# A helical minibinder against a Kushneria histidine phosphatase family protein

The target was a histidine phosphatase family protein from Kushneria, possibly just one domain of it.

Target sequence: MTAHGSETSDEYRSLIIDCMRHGECEGPQGLRGQMDVELTCAGRSAMRASAVHLPRPERLVCSPLKRCHTVATELAEQWAIECCIDSDLMEIHFGDWEGRALGELARMEPEALTAFWQDPARATPPGGEPLATFNSRVERAWQRCLTAPESYQLIITHGGVIKTWLAQALKMDMQHAMYLHRLEIAHASVVRLRVDLVPDEAPLVQLLFLGVPQAPMKLPDIV

Starting binder: MTEADRADEEYLVRFRETLRGFGEVLEFFDFDPAKLRAEVERSIPAEEAEVRRQQARRRAAGE

Backbone model:
């Protein structure tokens, strides 16, 4: 492949990617999506508490939404590293449904809601983001993590993004991926993924941890 | 049971199914699951109560 092999090689390589879901948010009941709500004090504290257990990341990336970005910037400063902002890490845009109460939506737009919950791959919230568009941009964010040179990365993002990454890693079609709603990814929890990049093959992904950290999360041996 | 009352009961069945189904899909995305579930389960009896009030008004006006 290269004259120097090991320097520009497409050889086997491993990464650890820690995905933190943002903490508890301020605001009224209703669909959030891309509404730029603030974290509560408890939400900020929970994210800080989880981060105490993490090794210093070599790369930190976050959604631009305040519920992710506020603490990500604070942590980046404490760790003396850059906070990279990636808009492809934003939660799905629910369009005209954002901020509206669920009961109101069920009264006023029952056909649209039914179409969406029965087949979210084909139905799009009015003014919102098609699921295929969401999946494509979240996949691009994933690929940026895999092509980055850092072996340990912290990603601060949203529940839908983390679940979509899990679904893609497990090769789930969208019909089956929605069953991941049954997997609880709590506020401020960490999902740790090991990724093995094998030449000419799809990445091998393992879920190593899911939960709110209660003890130091040492890095496993990776190449 | 009147035809209007029967239509109301069919509406409430669909309302509950729609709200619960939509709520489950939303749990995939970035929403507080506990608050979401609480809003779903509070909204159902609130809608039922409104339907019951409408039934009572119909009876007082025409029955």
């Amino acid at each position: 492949m290269t004259a120097h092999g090991s320097e520009t090689s497409d050889e086997y390589r491993s990464l650890i990617i820690d995905c933190m879901r943002h903490g508890e948010c301020e605001g009224p009941q209703g669909l959030r999506g891309q509404m730029d709500v603030e974290l509560t004090c408890a939400g900020r504290s929970a994210m800080r508490a989880s981060a105490v257990h993490l090794p210093r990341p070599e790369r930190l990336v976050c959604s631009p939404l305040k519920r992710c970005h506020t603490v990500a910037t604070e942590l980046a400063e404490q760790w003396a590293i850059e906070c990279c902002i990636d808009s492809d890490l934003m939660e799905i845009h629910f369009g005209d449904w954002e901020g509206r109460a669920l009961g109101e939506l069920a009264r006023m737009e029952p056909e649209a809601l039914t179409a969406f919950w029965q087949d979210p791959a084909r139905a799009t919230p009015p003014g919102g983001e098609p699921l295929a568009t969401f999946n494509s941009r979240v996949e691009r964010a994933w690929q940026r993590c895999l092509t980055a040179p850092e072996s340990y990365q912290l990603i601060i993002t949203h529940g839908g993004v983390i679940k979509t990454w899990l679904a893609q890693a497990l090769k789930m079609d969208m019909q089956h991926a929605m069953y991941l709603h049954r997997l609880e990814i709590a506020h401020a929890s960490v999902v740790r993924l090991r990724v093995d990049l094998v030449p000419d093959e799809a990445p091998l992904v393992q879920l190593l941890f899911l939960g709110v950290p209660q003890a130091p999360m040492k890095l496993p041996d990776i190449v | 049971m009147t035809e209007a009352d029967r239509a109301d009961e069919e509406y409430l069945v669909r309302f509950r199914e729609t709200l619960r189904g939509f709520g489950e899909v939303l749990e995939f995305f970035d929403f507080d699951p506990a608050k979401l579930r609480a809003e779903v389960e509070r909204s159902i009896p609130a809608e039922e109560a409104e339907v019951r009030r409408q039934q009572a008004r119909r009876r007082a006006a025409g029955e």

Every structure and binding outcome described here was predicted by computation, and none was measured.

The 63-residue binder began with two helices joined by a short loop. Along helix 1, its F15, T18, L19, F22, V25 and L26 lay against a largely nonpolar target surface that included L31, W97, L102, A106, L113, F116 and W117. At the end of that helix, binder F28 rested near target K163 and M178.

In the loop, binder F29 nestled among target I92, F94, L131 and F134, while binder D30 formed salt bridges with target R21 and R67. Helix 2 added contacts with target E24, L102 and R107. Each variant was built on, and compared with, the best design so far, called the baseline.

## 1. F28→R

The F28→R variant underperformed in silico, so the baseline stood. The binder's phenylalanine had lain against target G160, K163, M178, L180 and H181. Arginine still reached L180 and H181 and made a backbone hydrogen bond with K163, but no longer packed against G160 or M178. Binder V25 also left target M178 and picked up P120. In this setting, the charged side chain probably gave up nonpolar burial without finding a good polar partner.

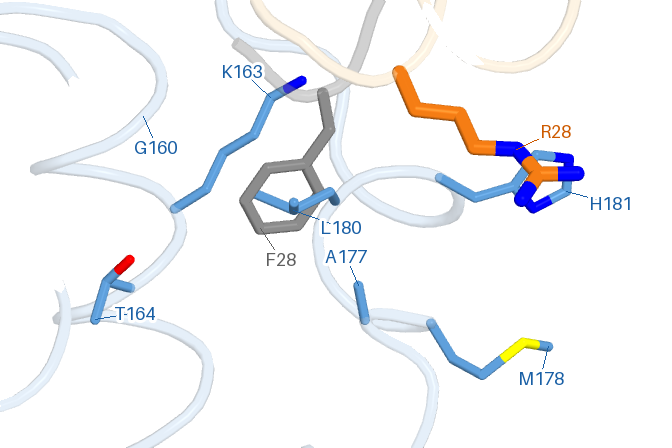
Binder F28→R near target G160, K163, M178, L180 and H181, with the old side chain in gray, the new one in orange and target residues in blue. Throughout, dashed lines are the polar contacts of just the one model drawn; the discussion ignores those that don't recur across predictions.

## 2. L19→N/F22→K/L26→W/D30→S

Together, L19→N/F22→K/L26→W/D30→S were predicted to destabilize the complex severely, and no reliable binding mode emerged. Binder L19, F22 and L26 had all converged on target L102, with F22 also reaching W97, F116 and W117. The variant put polar and charged groups on that greasy face, enlarged position 26, and removed the carboxylate that had paired with target R21 and R67. Any of these could have been costly.

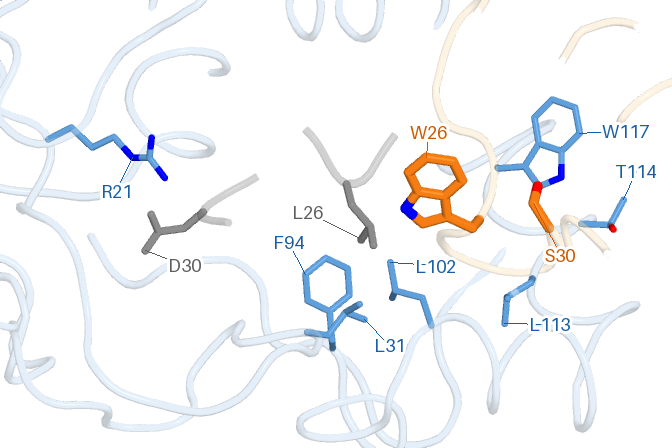
Binder D30→S and L26→W, superimposed on the baseline pose, with target R21, L31, F94 and L102 among the residues drawn.

## 3. E17→P/G21→A/F29→V/D32→N

With E17→P/G21→A/F29→V/D32→N, predicted binding fell sharply, and the binder could not be placed with confidence. Its E17 and G21 had only grazed target W117, and its D32 had sat against target H187, close to the like-charged E24. Two plausible problems were a proline interrupting the hydrogen bonds of helix 1 and a valine too short to fill the space held by binder F29.

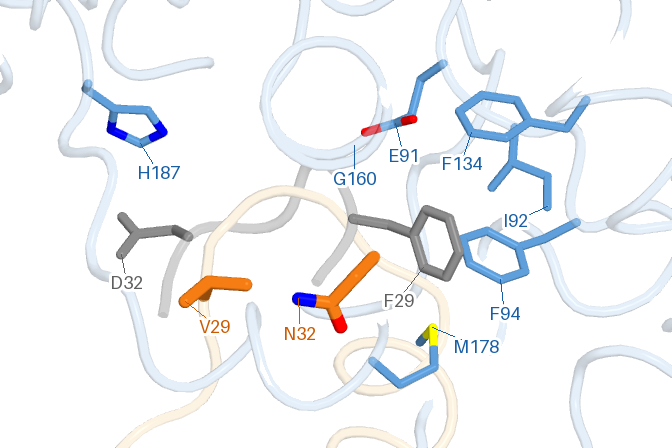
Binder F29→V and D32→N, overlaid on the baseline pose, near target I92, F94, F134 and H187.

## 4. E24→W/F31→L/D32→N/E47→V

The combination E24→W/F31→L/D32→N/E47→V underperformed badly in silico, leaving its position on the target uncertain. Binder F31 had lain against target G30 and made a backbone hydrogen bond with R21, while binder E24 had scarcely met the target. Valine at binder position 47 could not reproduce the glutamate's salt bridge with target R107. The loss could not be assigned to any one mutation.

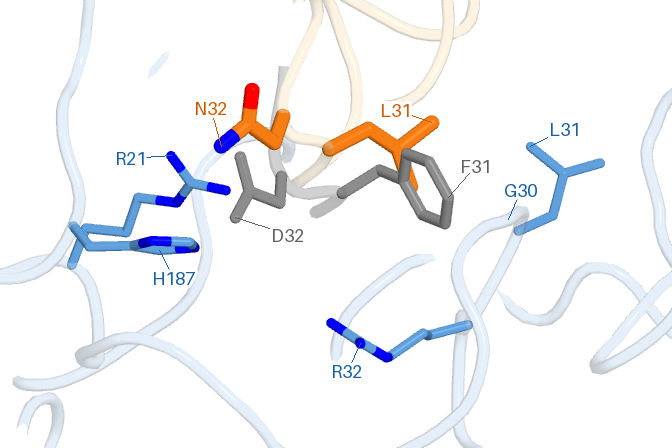
Binder F31→L and D32→N beside target R21, G30, L31, R32 and H187.

## 5. P45→V

P45→V was predicted to stabilize the complex and became the new baseline. Neither residue at this helix 2 position made steady contact with the target, and the only interface change was the loss of a hydrogen bond from binder E39 to the backbone of target L102. The contacts therefore did not explain the gain. Proline lacks the amide hydrogen that a regular helix uses, so replacing it may have steadied the binder's own fold.

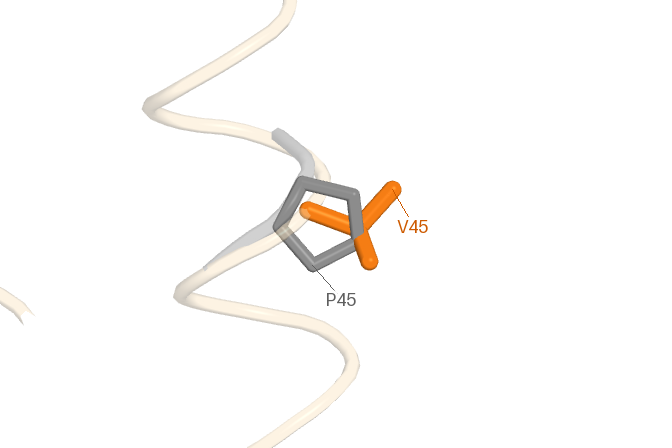
Binder P45→V, with no target residue near enough to be drawn.

## 6. F28→R

On the baseline carrying V45, F28→R was predicted to diminish binding greatly. Arginine again lay against target L180 and H181 and made a backbone hydrogen bond with K163, while the ring's packing against G160, K163 and M178 disappeared. Binder V25 once more gained target P120. As in variant 1, the new side chain apparently found too little to compensate for the lost aromatic surface.

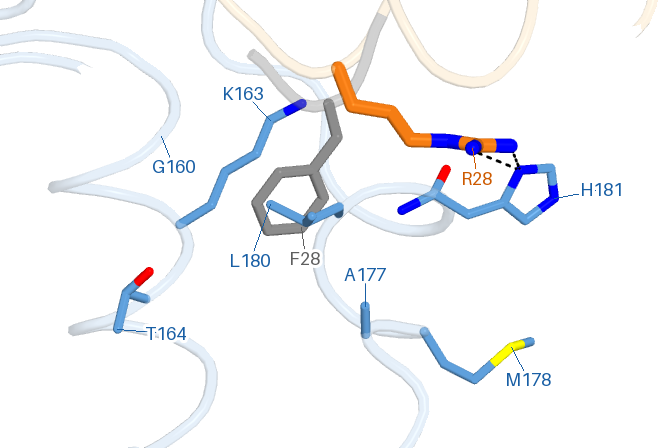
Binder F28→R among target G160, K163, T164, M178, L180 and H181.

## 7. F22→V/E27→Q/D30→E/K35→F

The variant F22→V/E27→Q/D30→E/K35→F underperformed the baseline in silico. Valine at binder position 22 touched target L113 and W117 but fell short of L31, W97, L102 and F116. Glutamate at position 30 kept the salt bridge with target R67 while losing the one with R21 and the hydrogen bonds to H158 and G159, suggesting that the longer acid fitted less well.

Binder F35 gave up the lysine's salt bridge with target E24, whereas binder Q27 retained the backbone hydrogen bond to target K163 and added contact with H181. Several losses thus coincided, and their shares were unknown.

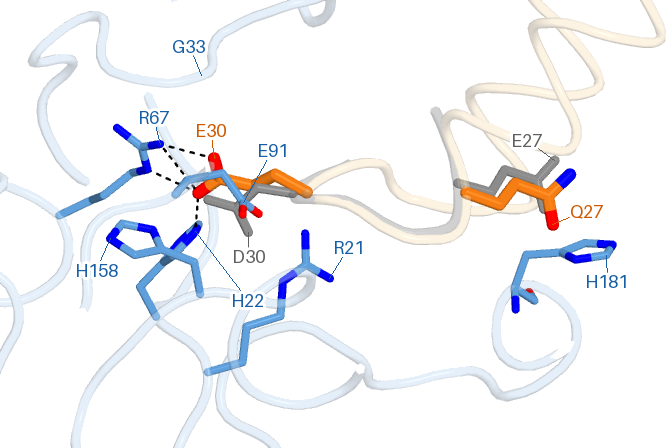
Binder D30→E and E27→Q near target R21, H22, R67, E91, H158 and H181.

## 8. E3→P

E3→P left predicted binding essentially unchanged and was not kept. This binder position had no lasting contact with the target before or after. Proline is often tolerated in the first turn of a helix, where its missing amide hydrogen matters little, which may explain the indifference.

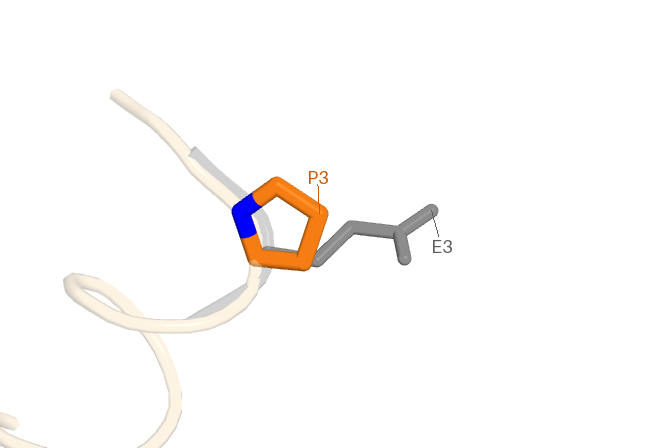
Binder E3→P, too far from the target for any target residue to appear.

## 9. F15→Y/E24→R/V25→A/F28→R

F15→Y/E24→R/V25→A/F28→R was predicted to boost binding, and all four mutations joined V45 in the baseline. This time, binder R28 hydrogen-bonded to target N135 and T164 while resting against H181. Binder A25 kept the contacts with target F116 and W117 but released M178. Binder Y15 added a hydrogen bond to the backbone of target G103, and binder R24 made no steady contact.

Elsewhere, binder T18 gained target P110, and binder F29 gained L131 and a backbone hydrogen bond with K163. Hydrogen bonds from binder D30 to target H158 and from binder F31 to target R21 were lost. The smaller residue at position 25 may have let arginine reach partners it had missed beside valine, although no variant tested that pair alone.

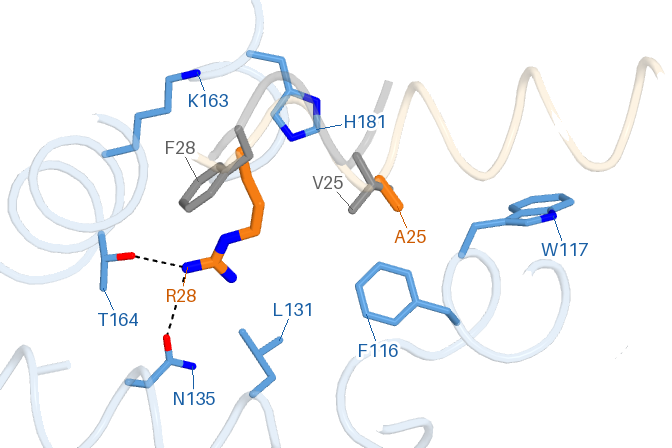
Binder F28→R and V25→A near target F116, W117, N135, T164 and H181.

## 10. E27→D/D30→A/D32→N/P33→R

A large drop in predicted binding followed E27→D/D30→A/D32→N/P33→R, and no dependable pose remained. Alanine could not replace binder D30's salt bridges with target R21 and R67, making it a likely contributor. However, the variant also shortened binder E27, which had lain against target H181, neutralized binder D32 near target E184, and replaced the proline at the start of helix 2.

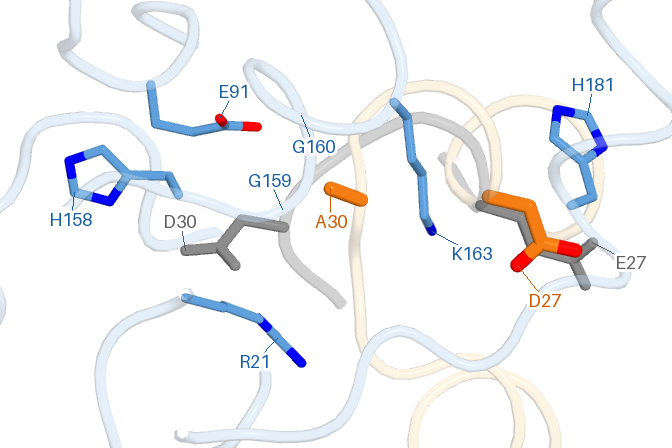
Binder D30→A and E27→D, mapped onto the baseline pose, near target R21, E91, H158, K163 and H181.

## 11. Y15→F

Reverting with Y15→F made no appreciable difference in silico, so tyrosine stayed. The binder's ring still lay against target A106 and R107, though the hydrogen bond to the G103 backbone vanished and binder L26 lost contact with target L102. The hydroxyl therefore seemed dispensable, and was unlikely to account for the gain in variant 9.

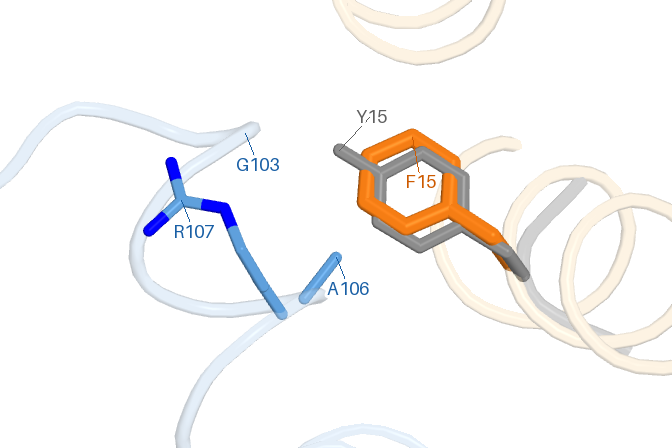
Binder Y15→F beside target G103, A106 and R107.

## 12. Y15→N/F29→V/F31→V/L36→I

Y15→N/F29→V/F31→V/L36→I was predicted to destabilize the complex greatly, with no convincing docked arrangement. Three binder rings were removed at once: Y15 from target A106 and R107, F29 from I92, F94, L131 and F134, and F31 from L31 and F94. Smaller side chains probably left these surfaces poorly covered, though the change at binder L36, on the fringe of target L102, could also have mattered.

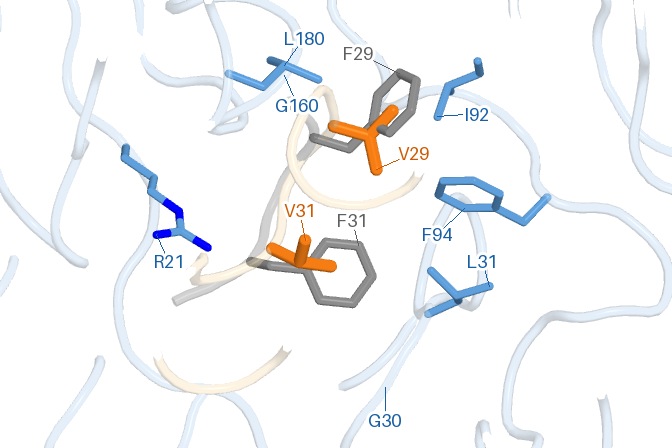
Binder F29→V and F31→V near target G30, L31, I92 and F94.

## 13. L36→I

On its own, L36→I underperformed by a wide margin in silico. Both isomers merely brushed target L102, so direct contact offered little explanation. Farther away, binder R28 lost its hydrogen bond to target N135, and binder F29 lost its backbone bond with K163, although new contacts appeared, including a salt bridge from binder K35 to target E24. Isoleucine branches closer to the backbone and may have altered how the binder's helices and loop sat together.

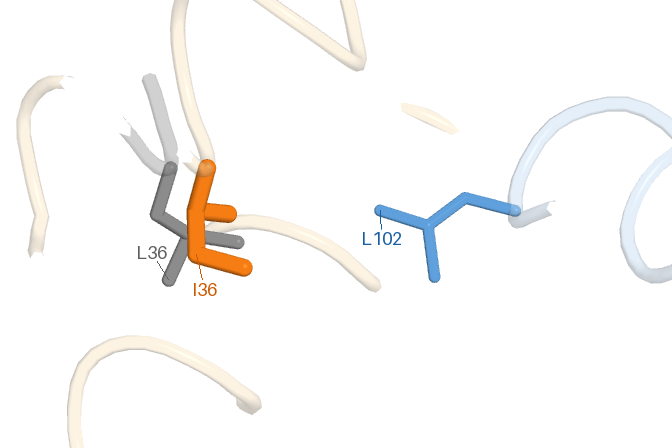
Binder L36→I next to target L102.

## 14. E27→R

Predicted binding diminished steeply with E27→R. The backbone hydrogen bond to target K163 survived, but the side chain no longer rested on H181. Binder R28 lost target N135, A25 lost F116 and F29 lost L131, despite some new packing elsewhere. Reversing the charge near target K163 and the binder's own R24 and R28 may have crowded positive groups together and shifted the helix end.

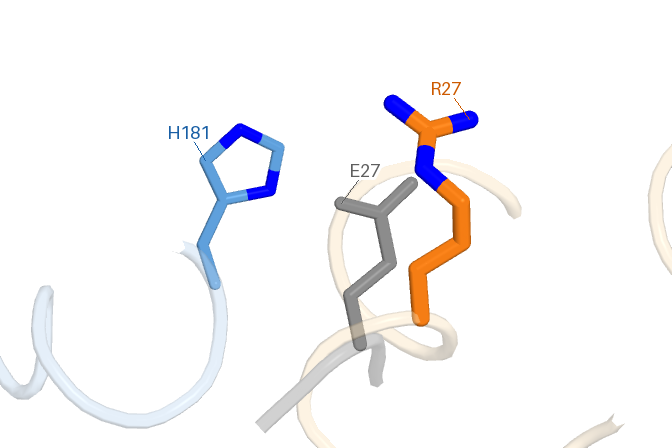
Binder E27→R beside target H181.

## 15. F29→N

The single mutation F29→N was predicted to destabilize the complex drastically, and the binder no longer had a well-defined location. Its phenylalanine had filled the nonpolar pocket lined by target I92, F94, L131 and F134. A small polar amide would presumably fill that space poorly and be costly to bury. This result directly implicated position 29, consistent with the two variants that had carried valine there.

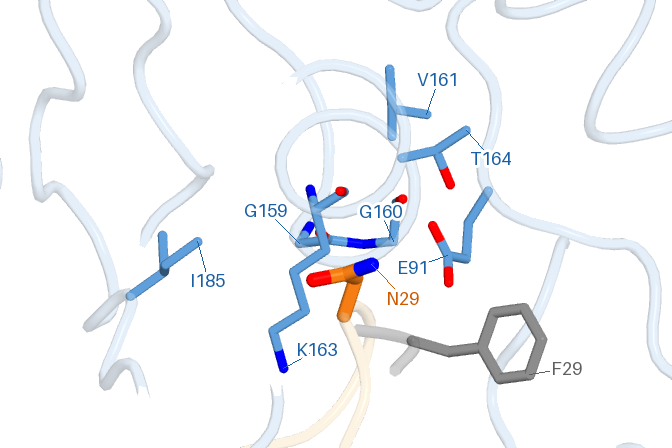
Binder F29→N, superimposed on the baseline pose, near target E91, G159, G160, K163 and T164.

## 16. Y15→F/A25→F/E27→M/D30→K

Y15→F/A25→F/E27→M/D30→K fell far below the baseline in silico and yielded no trustworthy pose. Lysine at binder position 30 brought positive charge to a site beside target R21 and R67, where repulsion was likely. Phenylalanine at position 25 may have crowded target F116 and W117, and methionine removed the binder's acid near target H181. Only Y15→F had been tested separately, with little effect.

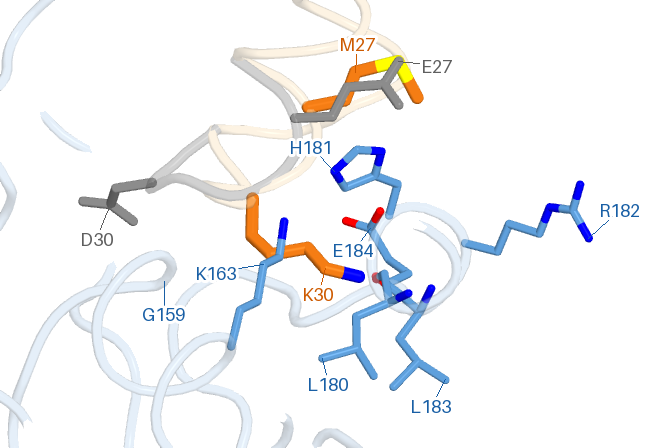
Binder D30→K and E27→M, overlaid on the baseline pose, near target G159, K163, H181 and E184.

## The final design and what the target favors

The best design was variant 9, carrying F15→Y/E24→R/V25→A/F28→R/P45→V. It far outperformed the starting binder in silico, and its interface was predicted with confidence.

Final binder: MTEADRADEEYLVRYRETLRGFGRALERFDFDPAKLRAEVERSIVAEEAEVRRQQARRRAAGE

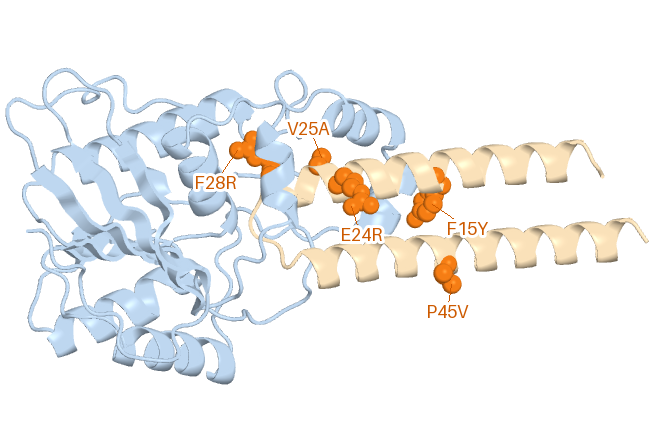
The whole final complex, with the target in pale blue, the binder in pale orange and the side chains that differ from the start as orange spheres.

The predictions favored a nonpolar face on binder helix 1, with L19, F22 and L26 gathered around target L102, and either phenylalanine or tyrosine at position 15 against target A106 and R107. In the loop, they favored a large hydrophobic residue at position 29 for the pocket around target F94 and F134, and a short acid at position 30 for target R21 and R67. Support for positions 19, 22, 26 and 30 came from contacts and combined mutations only.

Arginine at binder position 28 was favored only in the combination that included A25, where it reached target N135 and T164. Away from the interface, valine was preferred to proline at binder position 45. The changes to avoid, according to the predictions, were a small or polar residue at binder position 29, arginine at 27, isoleucine at 36, R28 introduced alone and, less certainly, any replacement of F22 or D30.